The target is a Rib/alpha-like domain-containing protein from Staphylococcus.

Target sequence: GEQADNDAYEPTSDVVTKDHGTPTTADDVTGSVTIPDYPADKEQPTITVDDETQLPDGNTPGKTEVDVTVTYPDGTKDHVTVPVTTKEQADNDAYEPTSDVVRKPHGVPTTEGDVTG

Starting binder: VASFAERQRRGFARLRELAEQFGLTEEERPQAKDALRARQREYFDSTDPAIQEAIIMRAVLEVLAARERARRQ

The two are predicted to dock like this:
């Protein structure tokens, strides 16, 4: 018989990364899925999140997974597990001065305030 | 360092290699993909290549077991 779409194609995903406090949406997850070599002029598959309760709300840093189903026009399916990372909250103190000052031990080779006229 | 997408592709490429070595048909190969995908969390939670290989082999063996059950009908 004809080769089924789920034998002909192999979906992949990227890691979805979100800042702390930013919820991950279904669109973030389905948008991370690509299907290499799928023809642009063929009817496109439907990509859906299996269980939206898996979507992180952004308040728990770390890695989670969201299950996705790719449904091809011929009715066959591929399943993709999409990794989602929620970043840690920066030190409970998002105020800027620490992040800018501490991490520059390297000398800039320019002279500081050394302008003689 | 291989991206997550690249590691996914490598895992499924290995699945296809084993499926071919064990003589899975065109209709059976997607069944093996489904069986591996049901274990994707387990697969990617492991950093041990031997465990990853065993998970892939189990997916192929499940399809072979299903074939044997169908032949006994």
């Amino acid at each position: 018989g004809e080769q089924a779409d789920n034998d002909a194609y192999e979906p992949t995903s990227d890691v979805v990364t979100k800042d702390h406090g930013t919820p991950t949406t279904a669109d973030d997850v389905t948008g991370s899925v690509t299907i290499p070599d799928y023809p642009a002029d063929k009817e496109q598959p439907t990509i859906t999140v299996d269980d939206e309760t898996q979507l992180p709300d952004g308040n728990t840093p770390g890695k989670t997974e969201v299950d996705v189903t790719v449904t091809y026009p011929d009715g066959t399916k591929d399943h993709v597990t999409v990794p989602v990372t929620t970043k840690e909250q920066a030190d409970n103190d998002a105020y800027e001065p620490t992040s800018d000052v501490v991490r520059k031990p390297h000398g800039v080779p320019t002279t500081e305030g050394d302008v003689t006229g | 360092v291989a991206s997550f997408a690249e590691r996914q592709r490598r895992g499924f490429a290995r699945l296809r290699e084993l499926a071919e070595q064990f003589g899975l048909t065109e209709e059976e190969r997607p069944q093996a993909k489904d069986a591996l995908r049901a274990r994707q969390r387990e697969y990617f939670d492991s950093t041990d290549p031997a465990i990853q290989e065993a998970i892939i082999m189990r997916a192929v063996l499940e399809v072979l077991a299903a074939r044997e059950r169908a032949r006994r009908q």

All structures here are predicted, and each binding outcome is computed from the modelled interface rather than measured.

The first candidate carries D45E, in the binder's second helix, and gives a predicted gain. Neither the aspartate nor the glutamate holds a steady contact with the target, so the contacts do not explain the result. Glutamate keeps the charge and generally suits a helix better, which may help the binder hold its shape. This candidate becomes the current lead.

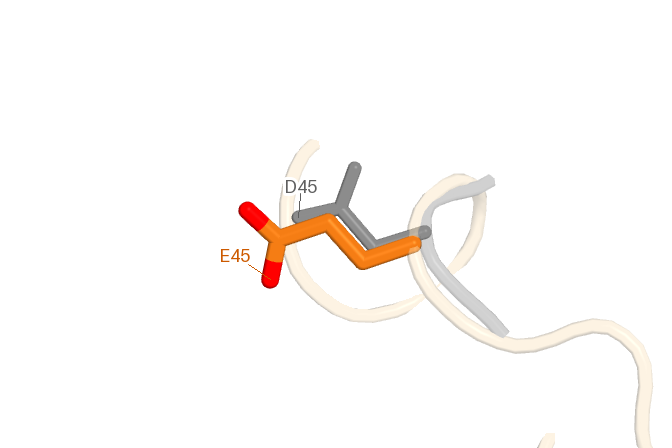
D45E, with the old binder laid onto the new pose and no target residue near enough to draw; close-ups show the old side chain in gray, the new one in orange and target residues in blue. Here and below, any dashes link polar atoms that lie close in one sampled model; the discussion ignores those that don't recur across predictions.

With R37E, also in the second helix, predicted affinity falls sharply. The arginine hydrogen bonds to the backbone of target H79 and lies against H79 and V80 on a target strand, whereas the glutamate variant cannot be placed with confidence. Glutamate is shorter, cannot donate a hydrogen bond and brings negative charge near target D78, any of which could contribute. The current lead keeps R37.

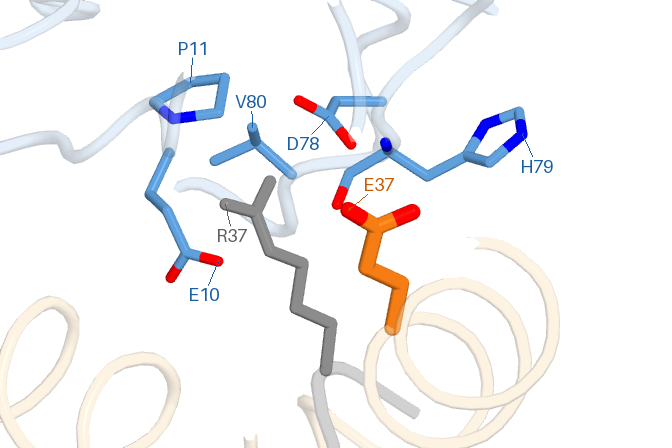
R37E, shown with target residues E10, P11, D78, H79 and V80.

F4R, in the first helix, brings a large predicted loss. The binder's phenylalanine rests against target D14, V15 and P83, and with arginine there is no reliable bound arrangement. Valine and proline offer a nonpolar surface that probably suits an aromatic ring much better than a charged group, even with the acidic D14 alongside.

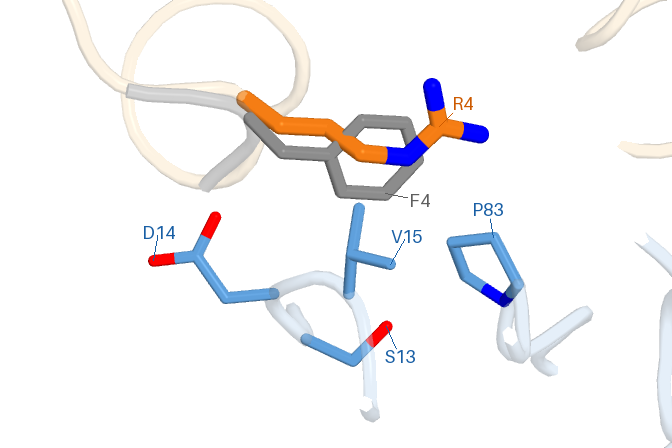
F4R beside target residues S13, D14, V15 and P83.

The next candidate has F4K, and predicted affinity drops far below that of the current lead. The ring that covers target V15 and P83 is gone, and the binder's position becomes uncertain. As with arginine, a flexible chain with a positive tip seems a poor replacement on this largely hydrophobic patch.

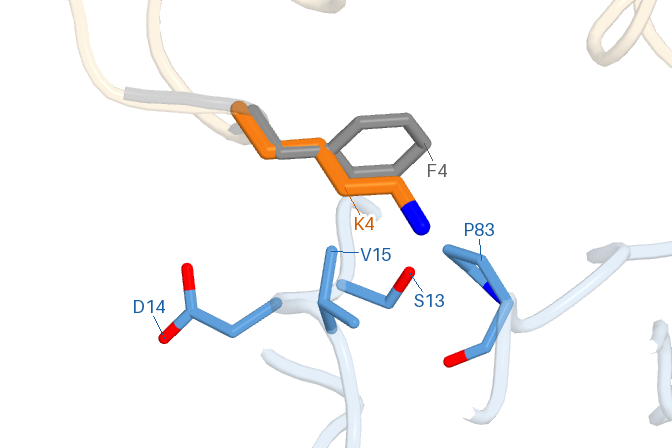
F4K laid onto the earlier design's pose, with target S13, D14, V15 and P83.

F4L results in a predicted loss. Leucine still meets target D14 and V15 but no longer reaches P83. Elsewhere, the backbone of binder A5 gains a hydrogen bond to target D14, while binder P30 leaves target N6, binder R37 stops packing against target H79, and binder Q40 loses its hydrogen bond to the target's T81 backbone. Hydrophobic character alone appears insufficient, and the smaller side chain may change how the whole binder sits. F4 stays.

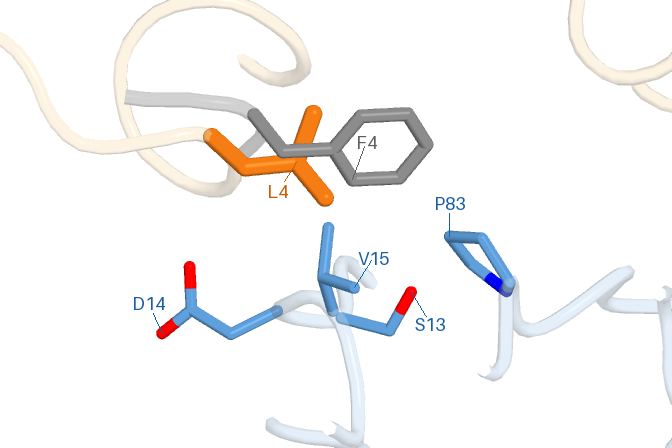
F4L, with S13, D14, V15 and P83 of the target.

Predicted affinity falls with Q40S, in the second helix. Glutamine hydrogen bonds to the backbone of target T81, and the serine variant has no dependable placement on the target. Serine can form hydrogen bonds too, but it is probably too short to span the distance from the binder's helix to this strand.

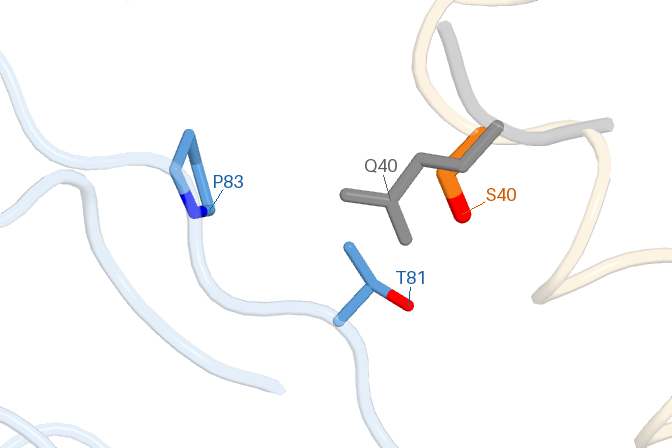
Q40S superimposed on the earlier design's pose, near target T81 and P83.

For R29P, near the start of the second helix, the outcome is a large predicted loss. The arginine lies against target D7 and forms a salt bridge with it, while the proline variant yields no convincing complex. Proline has little reach and restricts the backbone, so placing it directly before binder P30 may both distort the helix and leave D7 uncovered.

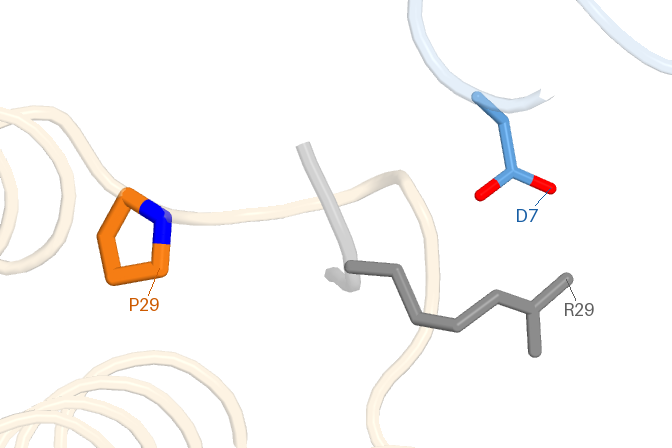
R29P laid onto the earlier design's pose, with target D7.

The candidate with Q8F, in the first helix, shows a predicted loss. Glutamine touches target T12 and hydrogen bonds to the backbone of target S13. Phenylalanine keeps the T12 contact but has no polar group for that bond, and binder P30 also loses touch with target D7. The backbone hydrogen bond seems to be worth more here than added nonpolar bulk.

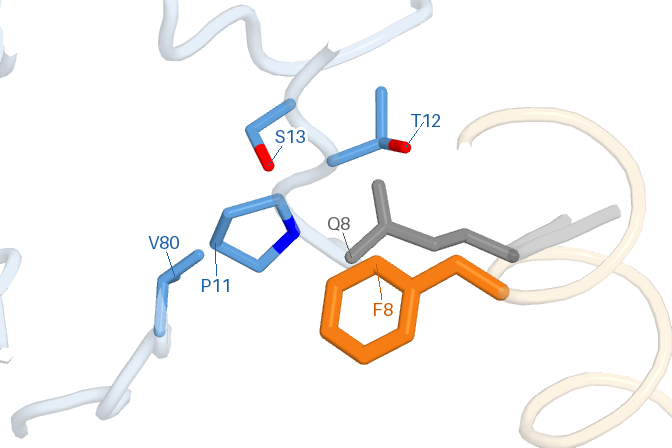
Q8F among target residues P11, T12, S13 and V80.

D34T, in the second helix, lowers predicted affinity. The aspartate only grazes target H79, yet with threonine the binding arrangement is uncertain. So slight a contact does not account for the loss. Threonine branches close to the backbone and tends to be unfavorable within helices, which is one possible cause.

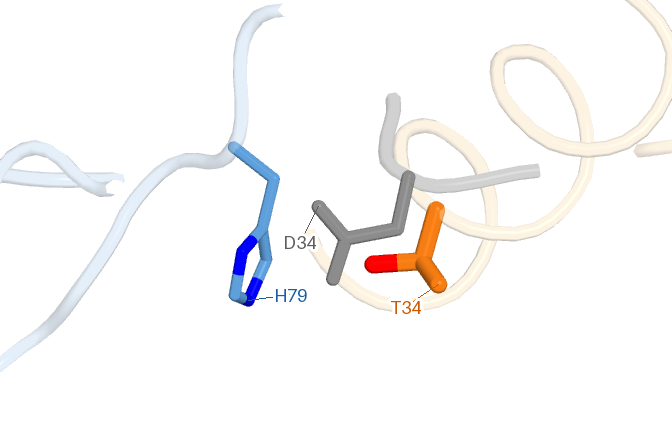
D34T next to target H79.

F12Y, in the first helix, produces a predicted gain. Tyrosine sits against target E10 just as phenylalanine does. Elsewhere, binder R37 gains contact with target T81, and binder E26 comes close to target D7, a pairing of like charges that would not normally help. The hydroxyl may make the ring more compatible with its polar surroundings, although it forms no evident hydrogen bond to the target. The current lead now carries F12Y/D45E.

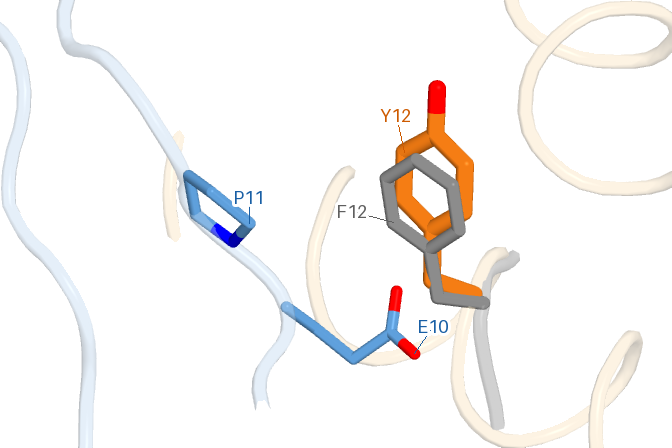
F12Y with target residues E10 and P11.

With R29Y, predicted affinity rises sharply. The arginine's salt bridge to target D7 gives way to a ring that lies against both D7 and E10 of the target and hydrogen bonds to E10. Binder Y12 also picks up contact with target T12, while the salt bridges from binder R16 to target D7 and from binder K33 to target E10 disappear. This acidic patch apparently rewards close packing with a well-placed hydroxyl more than it rewards opposite charge at position 29. The substitution is carried forward, making F12Y/R29Y/D45E the current lead.

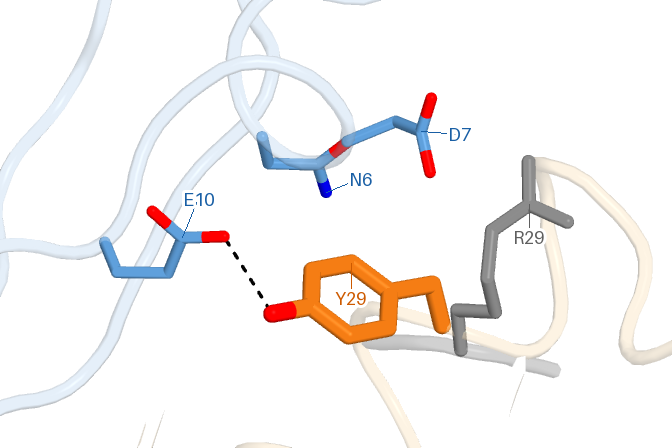
R29Y alongside target N6, D7 and E10.

F4I on this background causes a large predicted loss. Where phenylalanine spans target D14, V15 and P83, isoleucine reaches only V15, and binder R37 loses its packing against target T81. As with leucine, a branched aliphatic side chain seems unable to cover the surface that the flat ring does.

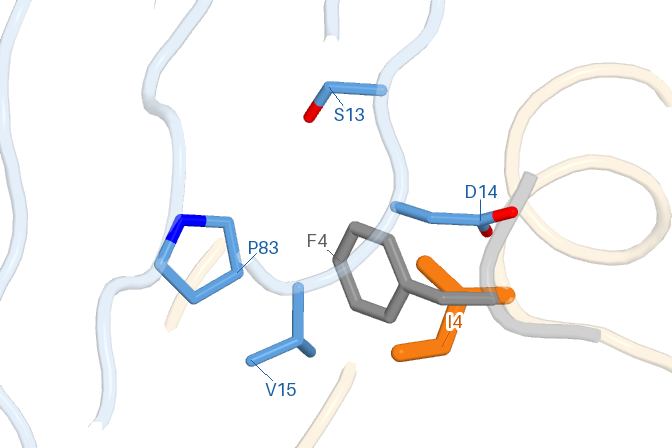
F4I, shown with target S13, D14, V15 and P83.

Predicted affinity falls steeply with P30K, early in the second helix. The proline nestles against target N6, and the lysine variant has no well-defined position on the target. A compact, rigid residue may be needed both to fit this spot and to shape the helix beside binder Y29. A long, charged lysine would offer neither property.

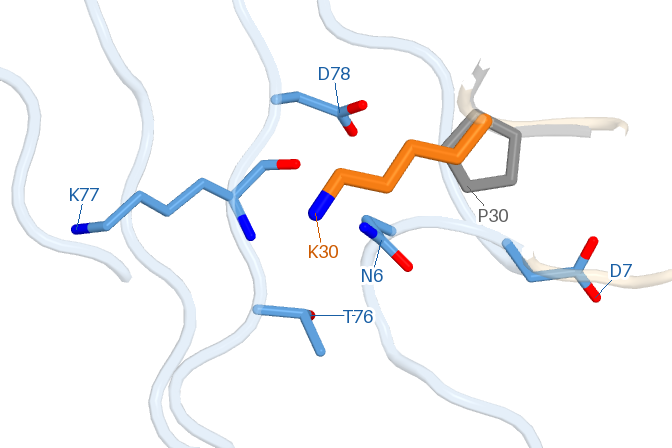
P30K overlaid on the earlier design's pose, with target N6, D7, T76, K77 and D78.

R37S leads to a large predicted loss. In the current lead, the arginine stretches along target H79, V80 and T81, hydrogen bonding to the H79 backbone and to T81. With serine, the complex can no longer be modelled confidently. Since neutral serine fares badly as well as acidic glutamate, charge repulsion is unlikely to be the whole explanation, and arginine's length and hydrogen bond donors probably matter.

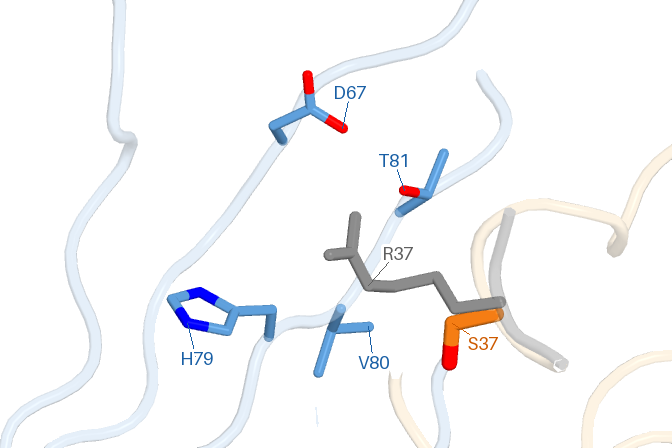
R37S placed on the earlier design's pose, with target D67, H79, V80 and T81.

F4L, this time added to F12Y/R29Y/D45E, sends predicted affinity sharply down. The phenylalanine's contacts with target D14, V15 and P83 give way to an uncertain binding arrangement. The same substitution gives a more moderate loss on the earlier background, so the gains at binder positions 12 and 29 do not appear to make this ring dispensable.

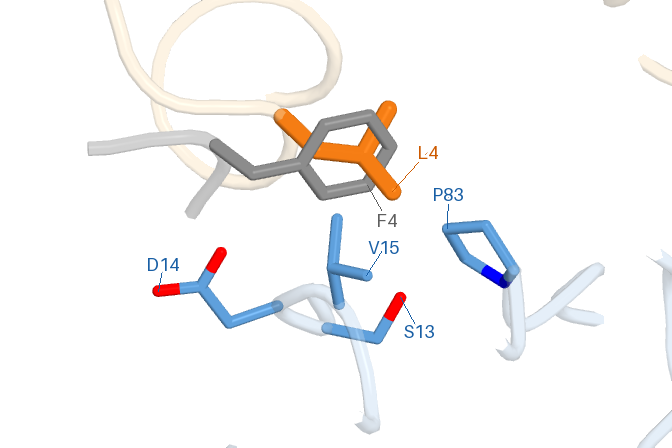
F4L near target residues S13, D14, V15 and P83.

R69A, in the third helix, leaves predicted affinity essentially unchanged. Neither arginine nor alanine makes a lasting contact with the target, which is consistent with a position that contributes little to the interface. The substitution is not carried forward.

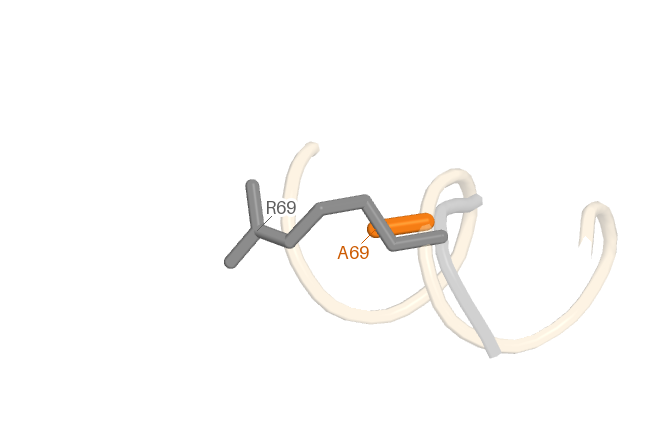
R69A, with no target residue close enough to be drawn.

The candidate carrying R16L, in the first helix, shows a large predicted loss. In the current lead, the arginine hydrogen bonds to the backbone of target D7 and forms a salt bridge with target E10. Leucine can do neither and has no stable contact with the target. The binder also shifts, and its R37 no longer rests against target T81, suggesting that R16 helps set the alignment of the wider interface.

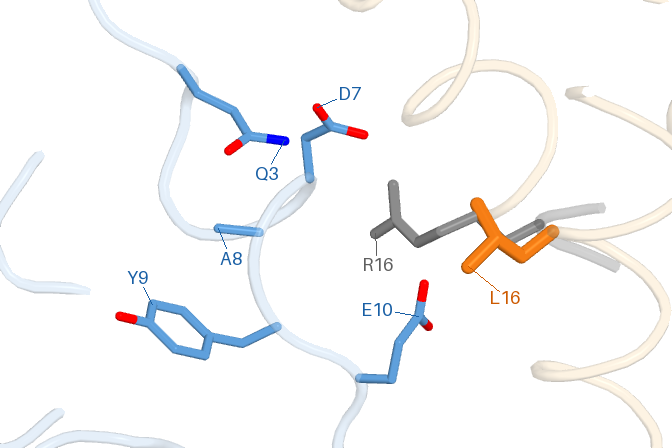
R16L with target residues Q3, D7, A8, Y9 and E10.

With Q40T, predicted affinity falls by a wide margin. Threonine touches target T81 but does not reproduce glutamine's hydrogen bond to its backbone, and a new contact between binder F4 and target S13 does not compensate. Together with the serine result, this suggests that position 40 needs a polar group on a side chain long enough to reach the strand's backbone.

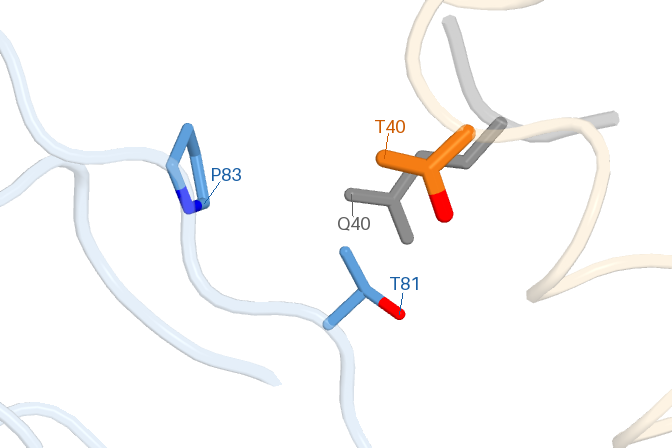
Q40T beside target T81 and P83.

R9N, in the first helix, gives a predicted loss. Arginine lies against target P36, whereas the shorter asparagine only brushes target T12 and P36. Binder K33 also loses its packing against target E10. The arginine forms no salt bridge with the target, so its value may lie mainly in its reach. The current lead keeps R9.

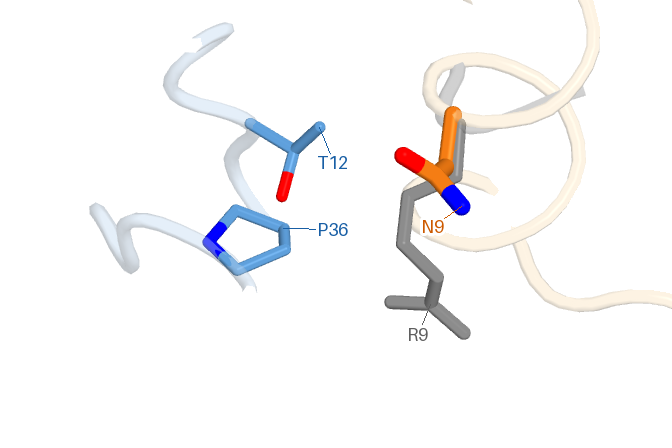
R9N with target residues T12 and P36.

The best design overall is F12Y/R29Y/D45E, which has a confidently modelled interface and a large predicted gain over the starting binder.

Final binder: VASFAERQRRGYARLRELAEQFGLTEEEYPQAKDALRARQREYFESTDPAIQEAIIMRAVLEVLAARERARRQ

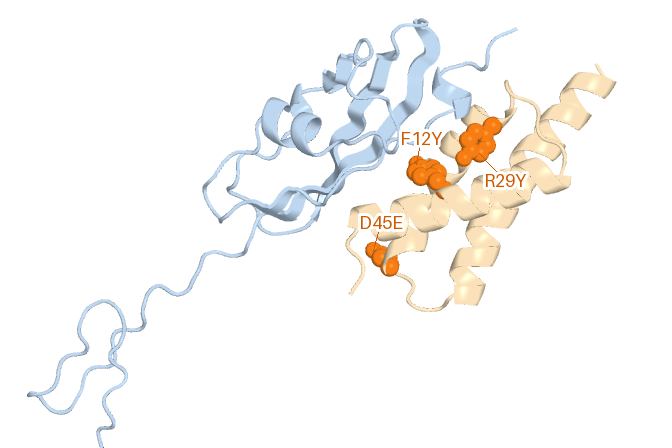
The whole final complex, with the target in pale blue, the binder in pale orange and the side chains that differ from the start as orange spheres.

The predictions favor a binder whose first two helices combine aromatic packing with long polar side chains that reach the target's backbone. At binder position 4, phenylalanine covers target D14, V15 and P83 and outperforms every charged or aliphatic replacement tried. Tyrosine is preferred at position 12, against target E10 and T12, and especially at position 29, where it covers target D7 and E10 and hydrogen bonds to E10. Binder P30 supplies a compact fit against target N6, and binder R9 has the length to reach target P36.

The modelled hydrogen bonds to the target's backbone run from binder Q8 to S13, from binder R16 to D7, from binder K33 to N6 and Y9, from binder R37 to H79, and from binder Q40 to T81. These positions appear to need both reach and hydrogen bonding ability. Positive charge complements the acidic surface through binder R16, K33 and R41, which pair with target E10, D78 and E65 respectively, although K33 and R41 are untested by substitution. Away from the contacts, glutamate is favored over aspartate at binder position 45, and position 69 tolerates alanine.

The predictions argue against replacing the ring at binder position 4, shortening the side chains at 9, 37 or 40, putting an acid at 37, or exchanging the polar groups at 8 and 16 for nonpolar ones. They also disfavor proline at 29, lysine at 30 and threonine at 34. Although the target is acidic, added positive charge does not raise predicted affinity at either position where it is introduced, and the fit of each side chain appears to count for more than its charge alone.